Researcher: What surface does the binder cover on our target, a Pseudomonas alpha/beta fold hydrolase? These are the sequences.

Target: MDSALTALKRRFNVEAFELVGHSGGGEVALVLAGMRDDVDQVQTIAGNVDPVFWTKLHKLSPLKAPITPLAYKARLAQIPQRHIVGSNDPVVPPSVAQAYSAQLDGSCVEIVVVDATHNDGYGTLWNRFSTTPLLCKSR

Starting nanobody: QVQLQESGGGLVQAGGSLRLSCAASGSVSNIYSMGWYRQAPGKQREFVAISRRYAENYAGSVKGRFTISRDNAKNTVYLQMNSLEPEDTAVYYCNVVPGIDLYWGQGTQVTVSA

Co-folded model of the target and the binder:
Amino acid sequence: MDSALTALKRRFNVEAFELVGHSGGGEVALVLAGMRDDVDQVQTIAGNVDPVFWTKLHKLSPLKAPITPLAYKARLAQIPQRHIVGSNDPVVPPSVAQAYSAQLDGSCVEIVVVDATHNDGYGTLWNRFSTTPLLCKSR
Amino acid sequence: QVQLQESGGGLVQAGGSLRLSCAASGSVSNIYSMGWYRQAPGKQREFVAISRRYAENYAGSVKGRFTISRDNAKNTVYLQMNSLEPEDTAVYYCNVVPGIDLYWGQGTQVTVSA
Repeated sequence: MDSALTALKRRFNVEAFELVGHSGGGEVALVLAGMRDDVDQVQTIAGNVDPVFWTKLHKLSPLKAPITPLAYKARLAQIPQRHIVGSNDPVVPPSVAQAYSAQLDGSCVEIVVVDATHNDGYGTLWNRFSTTPLLCKSR
Repeated sequence: QVQLQESGGGLVQAGGSLRLSCAASGSVSNIYSMGWYRQAPGKQREFVAISRRYAENYAGSVKGRFTISRDNAKNTVYLQMNSLEPEDTAVYYCNVVPGIDLYWGQGTQVTVSA
């Protein structure tokens, strides 16, 4: 994915990206944002943004040497990001985003809890979030 | 090892201006980001501004009044603070991310009188 983004940047002569990720794609989006210096903002939808916490929550075997968003917490704390989570999501509940945000300075992190499940309830809301500016705030 | 030297704080009347500086030295090749946070008495430390290679971000409360800039040859970040208000009174901390780790300065006091 990283090399694909670099190729797109060169081909279309763009300087930066805004990434959006759903579920496991949320993890990928945040890792890419931490690895790169050209990701301006990130949004996730039901994103598994803290896979270590998620694994513990579901009583699964711990990941062996994982590449996770929190490996880049100093960098990610500086990137405007919105994590849209469903109040009725049994797969990736709001506590995953909350655990993530607690591990870093959350000034640039917005968690938005909406009436949704893991896959449903976001469709009518996305037009609002895709056009709403992301800002870093005082906490 | 990274050392940060902040300067430029002080006392200023409301509506006035100050310029903060922070110079990074030591193991500082290829700095990812440099920026500013602040902490008022009895409050949590809050984000002010950050300069990354392709992006600058500001807290909403300072956007339009504060400008971050960076001299990469000197590994120095600046914060130009205009239209200062008493609510901007705080200790301002420089931060730097030279790789994936975060380093903090000692802080410089900014006091804005009514």

Modeller: It covers the target's helix around Ala74, Arg75 and Gln78, an acidic loop carrying Asp37, Asp38 and Asp40, and the tail near Cys136. Every structure and change in binding here is computed, with a model judging predicted interfaces, and nothing is measured. Numbering is sequential along each chain, without an antibody scheme. Edited residues are always the binder's, and the partners they touch are the target's.

Researcher: What about Tyr54→Trp with Ala59→Trp? In CDR2, Tyr54 rests on Asp37 and Asp38, while Ala59 grazes Cys136.

Modeller: That variant is a poorer predicted binder, so the start remains the working design. It has no reliable placement on the target. Either bulky indole might be hard to accommodate.

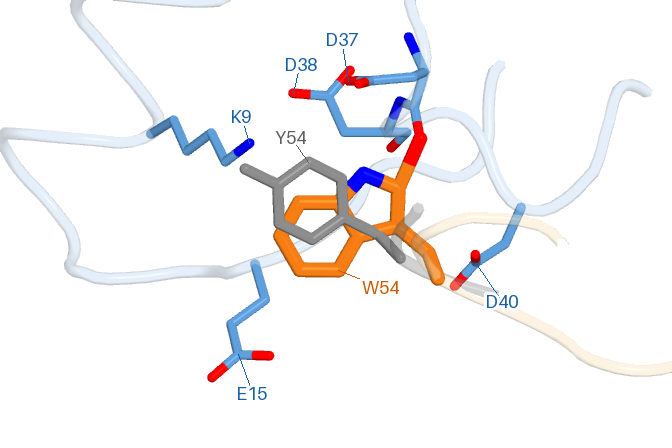
Tyr54→Trp near target Glu15, Asp37 and Asp38, with the old side chain gray, the new one orange and target residues blue. In every panel, a dashed line is a polar contact in that particular model; some don't hold up in repeat predictions, and the text doesn't count them.

Researcher: And Arg53→Gln? This CDR2 arginine lies against Asp37 and forms a salt bridge with it.

Modeller: It is predicted to weaken binding and is dropped. The pose becomes uncertain, plausibly because neutral glutamine cannot supply the charge that pairs with Asp37.

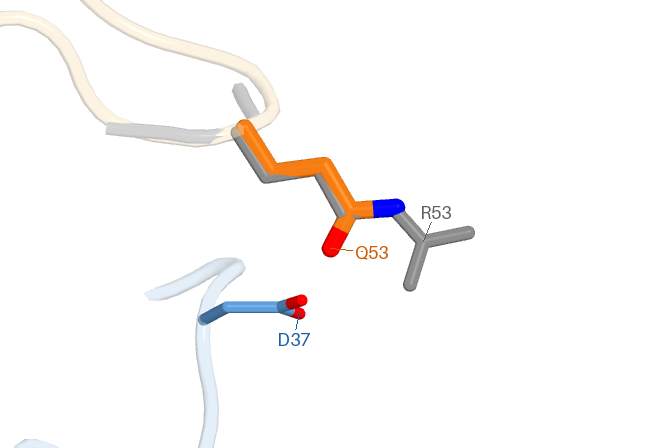
Arg53→Gln beside target Asp37, overlaid on the earlier pose.

Researcher: Tyr32 in CDR1 sits against Asp37 and Arg75. How does Tyr32→Phe fare?

Modeller: It is predicted to bind more tightly and becomes the working design. Phe32 touches Arg75 and Ile79, and the binder's Ser33 trades its hydrogen bond to Gln78 for packing. A ring without the hydroxyl may sit more comfortably against the nonpolar parts of those side chains.

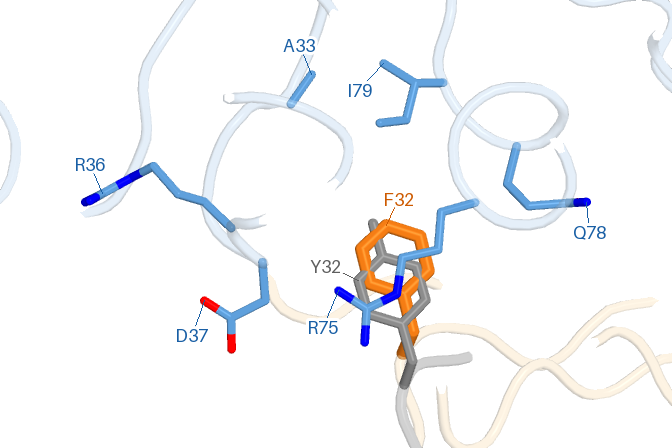
Tyr32→Phe among target Asp37, Arg75, Gln78 and Ile79.

Researcher: Take Ile50→Val with Asn95→Arg. Ile50 in CDR2 leans on Gln78, which Asn95 in CDR3 only brushes.

Modeller: The variant is about level by the score, and neither edit is kept. Val50 still meets Gln78, as does Arg95, which also hydrogen-bonds to Ala74's backbone. The binder gains contacts with Ser138, but its Ser33 leaves Gln78, so gains and losses may cancel.

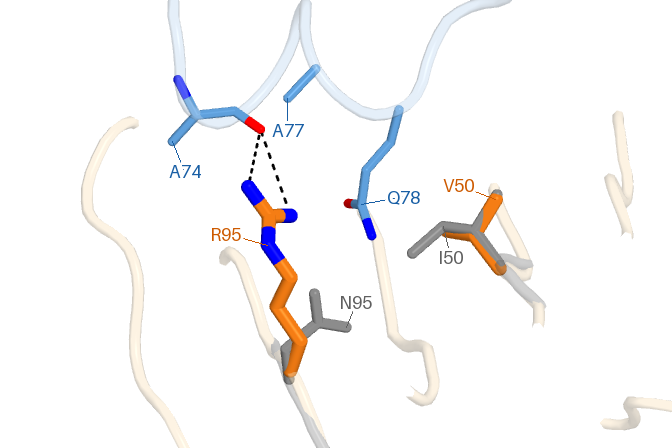
Asn95→Arg and Ile50→Val near target Ala74, Ala77 and Gln78.

Researcher: What of Ile50→Ser with Arg52→Tyr? Both CDR2 residues touch Gln78. Arg52 also meets Ile79 and hydrogen-bonds to the backbones of Val39, Asp40 and Gln78.

Modeller: Predicted binding is far weaker, with no dependable pose, so both are discarded. Tyrosine cannot reproduce arginine's fan of hydrogen-bond donors, though shrinking Ile50 to a polar residue could also matter.

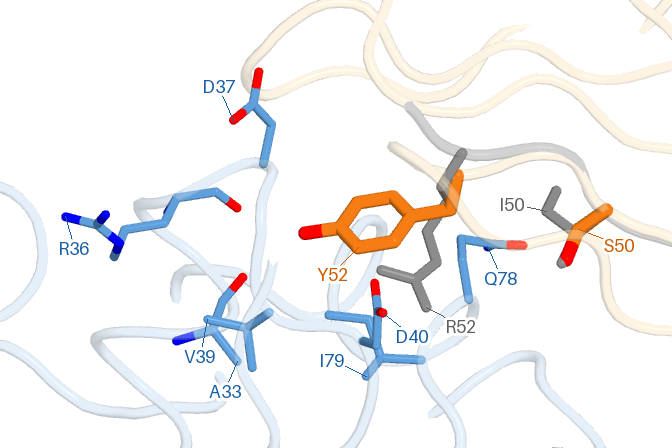
Arg52→Tyr and Ile50→Ser near target Val39, Asp40 and Gln78, overlaid on the earlier pose.

Researcher: Consider Arg53→Lys with Leu102→Gln. Arg53 pairs with Asp37, and Leu102 in CDR3 skims Ala74.

Modeller: This is a better predicted binder, and both edits join the working design. Lys53 keeps the salt bridge, Gln102 settles against Ala74, and the binder's framework Tyr37 gains a hydrogen bond to Gln78. Retaining the charge while fitting the helix more closely may explain it, but neither edit can take sole credit.

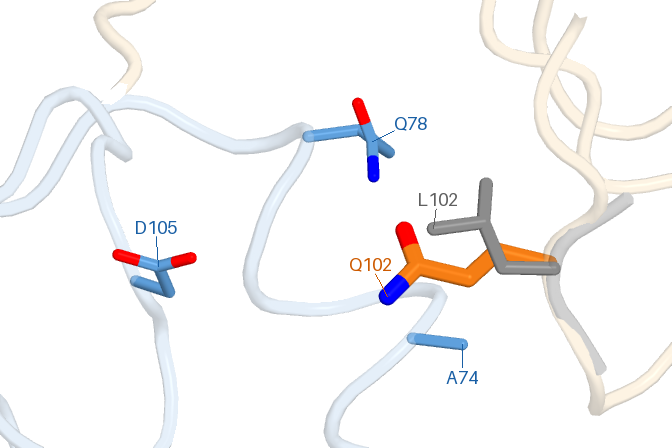
Leu102→Gln near target Ala74, Gln78 and Asp105.

Researcher: How about Asn95→Phe with Ile100→Leu, both in CDR3? Asn95 is just within reach of Gln78, and Ile100 rests on Tyr72.

Modeller: The pair is far inferior by the score and is left behind. Phe95 presses on Gln78, and Leu100 touches Tyr72 and Arg75. However, the binder's Tyr37 loses its bond to Gln78 and its Gln102 leaves Ala74, suggesting that the new shapes disturb the fit along the helix.

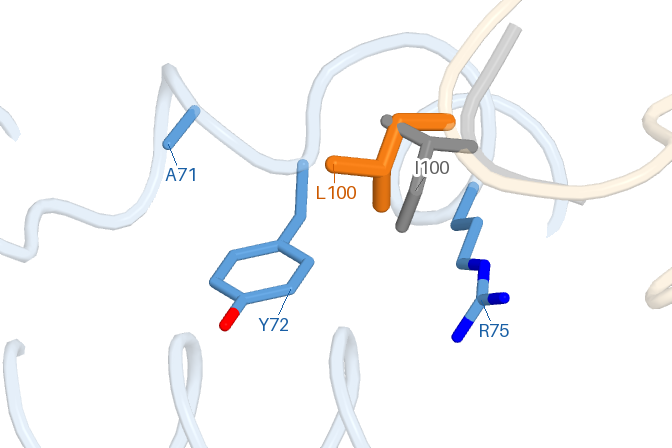
Ile100→Leu near target Ala71, Tyr72 and Arg75.

Researcher: Val97 in CDR3 nestles against Ala74. What does Val97→Ala do?

Modeller: It is predicted to weaken binding greatly, so valine stays. No trustworthy pose emerges. The target's alanine offers only a small nonpolar patch, and valine's branches are probably needed to reach it.

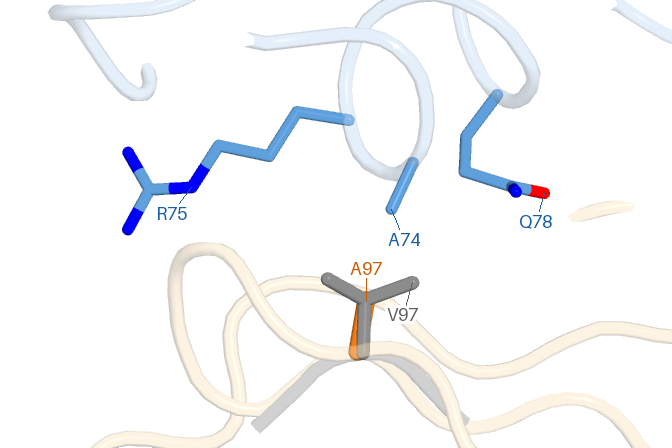
Val97→Ala near target Ala74, Arg75 and Gln78, overlaid on the earlier pose.

Researcher: And Asp101→Arg, where the CDR3 aspartate makes only glancing contact with Ala74?

Modeller: That variant is predicted to bind more weakly and is not kept. Arg101 is just as marginal, and the binder's Ala59 picks up Ser138. These contacts do not explain the decline.

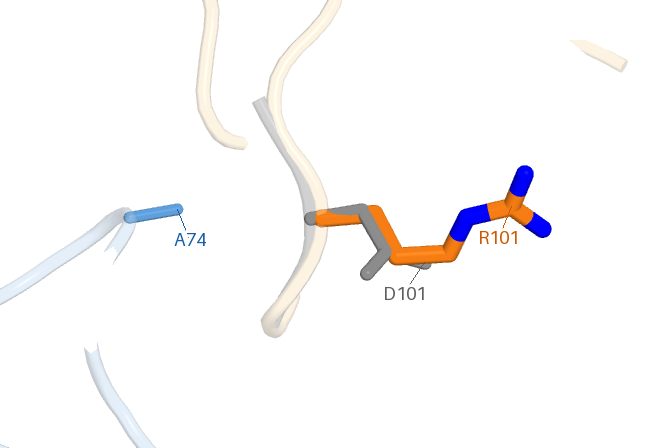
Asp101→Arg beside target Ala74.

Researcher: What happens with Phe32→Gly and Ile100→Asn? Phe32 now lies against Asp37 and Arg75, and Ile100 against Tyr72.

Modeller: They give a much poorer predicted binder, and the working design stands. The model cannot place it with confidence. Both edits remove hydrophobic surface beside the helix, and either could be responsible.

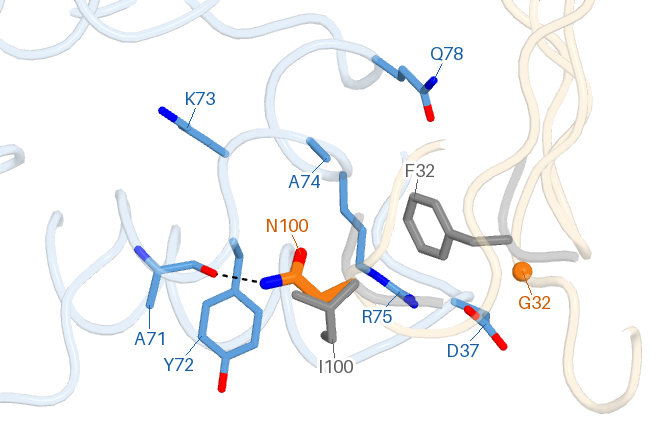
Ile100→Asn and Phe32→Gly near target Asp37, Tyr72 and Arg75.

Researcher: Suppose Lys53→Asn comes with Asn57→Met. Lys53 bridges to Asp37, and Asn57 in CDR2 touches Pro80.

Modeller: The result is far inferior by the score, so neither is retained. Met57 still meets Pro80, but Asn53 has no lasting partner. The binder's Arg52 swaps a backbone bond from Asp40 to Asp37. Losing the salt bridge is the likely cost, consistent with Arg53→Gln, although methionine may contribute.

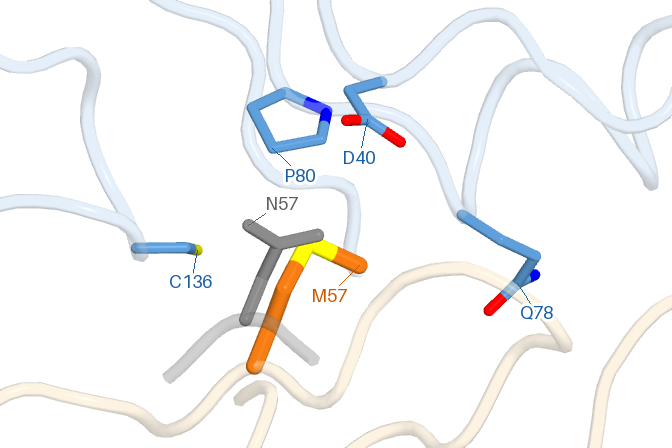
Asn57→Met near target Asp40, Gln78, Pro80 and Cys136.

Researcher: What about restoring starting residues with Phe32→Tyr and Lys53→Arg? Phe32 touches Asp37 and Arg75, and Lys53 pairs with Asp37.

Modeller: This is predicted to bind much more weakly, so phenylalanine and lysine remain. The restored residues keep those partners, and new hydrogen bonds to Gln78 appear. Yet the binder's Tyr37 loses its bond to Gln78, Arg52 its backbone bond to Asp40, and Tyr54 its contact with Glu15. The slightly larger side chains may shift the whole fit.

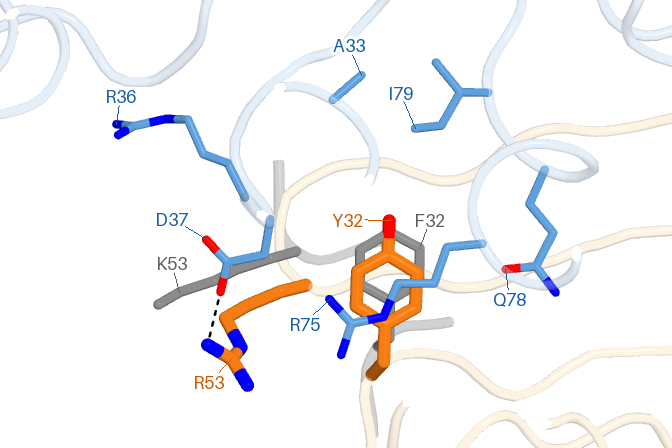
Phe32→Tyr and Lys53→Arg near target Asp37, Arg75 and Gln78.

Researcher: How do Ile50→Met and Arg52→Glu fare? Ile50 touches Gln78. Arg52 has its backbone bonds, contact with Ile79 and now a salt bridge to Asp40.

Modeller: They are predicted to weaken binding sharply and are set aside. There is no convincing pose. Glutamate would face an acidic loop and backbone carbonyls with negative charge and no donors, a likely cause, though methionine's part is unresolved.

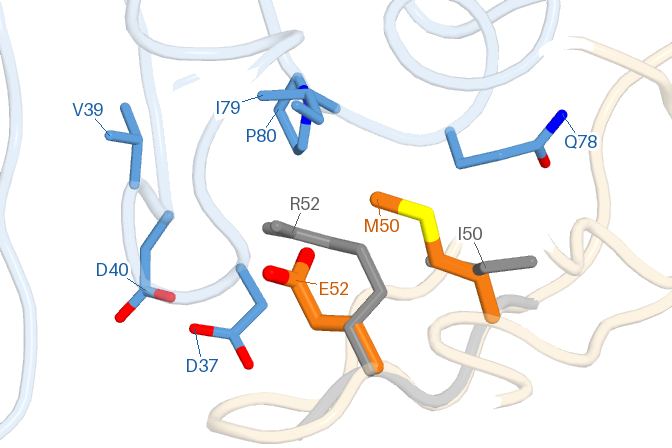
Arg52→Glu and Ile50→Met near target Val39, Asp40 and Gln78, overlaid on the earlier pose.

Researcher: And Phe32→Asn with Ile100→Leu? The ring covers Asp37 and Arg75, while the isoleucine meets Tyr72.

Modeller: That makes a far poorer predicted binder, which is not carried forward. Its placement is unclear. Asparagine lacks the ring's broad face, but Leu100 also appeared in an earlier unfavorable pair, so either may be at fault.

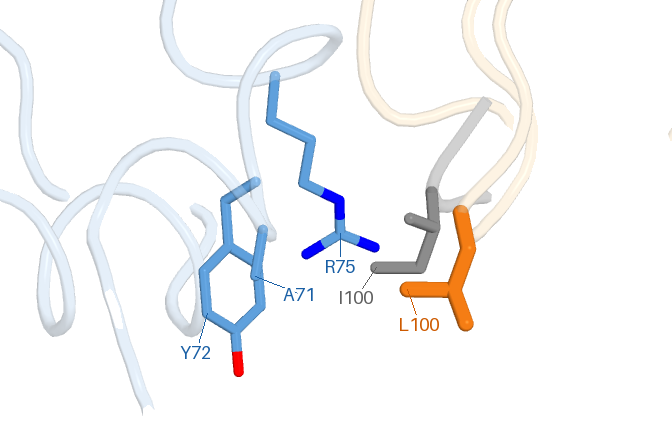
Ile100→Leu near target Ala71, Tyr72 and Arg75, overlaid on the earlier pose.

Researcher: What does Phe32→Asp do alone, at that spot between Asp37 and Arg75?

Modeller: Predicted binding weakens greatly, and Phe32 stays. No well-supported pose remains. Aspartate might pair with Arg75 in principle, but it removes the ring and brings negative charge near Asp37, which seems to matter more.

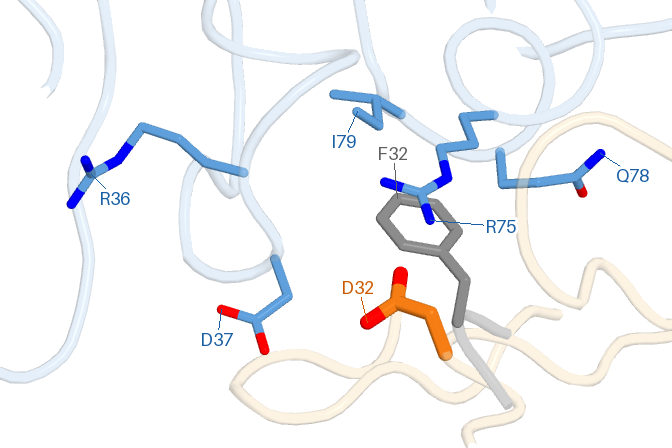
Phe32→Asp near target Asp37, Arg75 and Ile79, overlaid on the earlier pose.

Researcher: Take Ile50→Leu with Tyr58→Pro. Ile50 rests on Gln78, and Tyr58 in CDR2 brushes Cys136.

Modeller: The variant is inferior by the score, leaving the working design unchanged. Both new residues keep similar contacts, but the binder's Asn57 leaves Pro80. Proline may constrain the neighboring backbone, or leucine may fit differently.

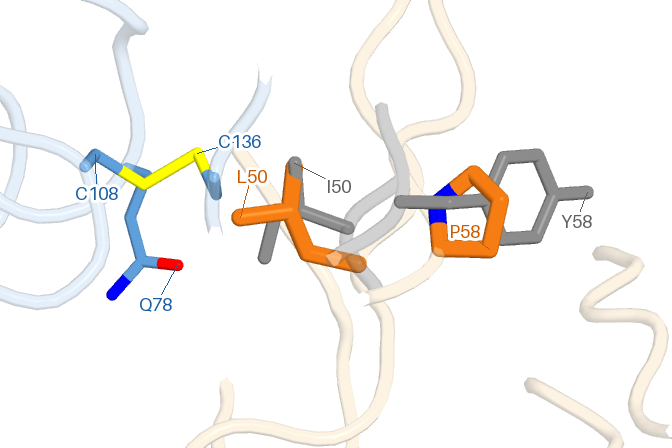
Ile50→Leu and Tyr58→Pro near target Gln78, Cys108 and Cys136.

Researcher: Tyr54 currently spans Glu15, Ala16, Asp37 and Asp38. What about Tyr54→Asp?

Modeller: It is a poorer predicted binder, so tyrosine is retained. Asp54 loses that packing and sits near the like-charged Glu15, while the binder's Lys53 approaches the target's Lys9. Lost surface and repulsion probably both contribute.

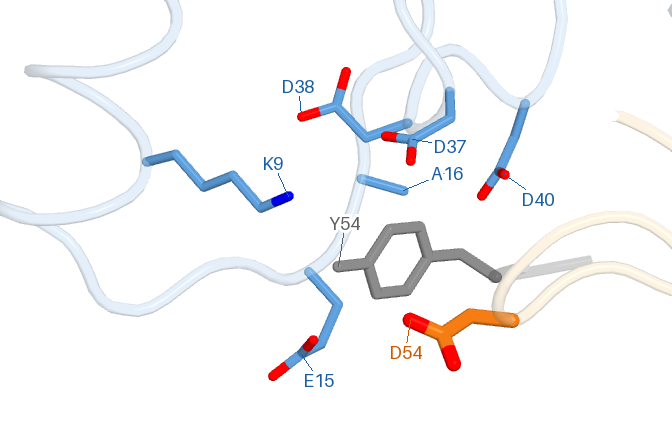
Tyr54→Asp among target Lys9, Glu15, Ala16, Asp37 and Asp38.

Researcher: And Val28→Thr with Ile50→Val? Val28 in CDR1 has no consistent partner, and Ile50 leans on Gln78.

Modeller: Together they are predicted to strengthen binding, and both enter the working design. Thr28 remains out of steady contact, and Val50 only grazes Gln78. The binder's Phe32 now reaches Gln78, and its Tyr58 forms a backbone-to-backbone hydrogen bond with Cys136. The smaller valine may let the surfaces settle, but it never appears alone, so threonine could matter too.

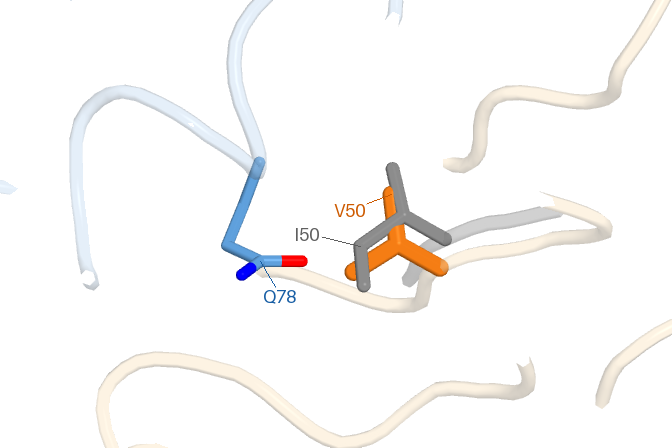
Ile50→Val beside target Gln78.

Researcher: Which design is best overall?

Modeller: That one, carrying Val28→Thr, Tyr32→Phe, Ile50→Val, Arg53→Lys and Leu102→Gln. It is a far better predicted binder than the start, although confidence in its interface is moderate.

Final nanobody: QVQLQESGGGLVQAGGSLRLSCAASGSTSNIFSMGWYRQAPGKQREFVAVSRKYAENYAGSVKGRFTISRDNAKNTVYLQMNSLEPEDTAVYYCNVVPGIDQYWGQGTQVTVSA

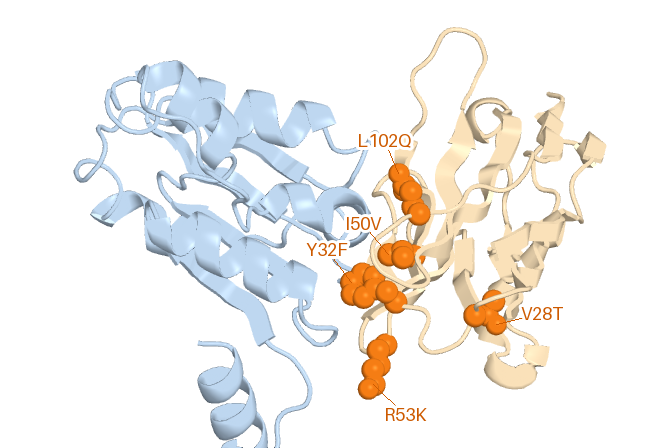
The final complex, with the target pale blue, the binder pale orange and side chains differing from the start as orange spheres.

Researcher: So what does this target want from a binder?

Modeller: At its acidic loop, the predictions favor positive charge and hydrogen-bond donors: binder Arg52 reaching the backbones of Val39 and Asp40, and Lys53 pairing with Asp37. Beside them, Tyr54 spreads over the patch from Glu15 to Asp38.

Along the target's helix, they favor close packing, with binder Phe32 against Arg75 and Gln78, and Val97 and Gln102 against Ala74. Binder Asn95 adds a hydrogen bond to Gln78, while the backbones of Phe47 and Tyr58 bond to the target's Gly106 and Cys136. Valine at binder position 50 and isoleucine at 100 are reasonable choices, though supported only by paired edits.

The predictions argue against small or polar replacements for the binder's Phe32, trimming Val97, neutralizing position 53, arginine at 101, and acidic side chains facing the target's acidic loop.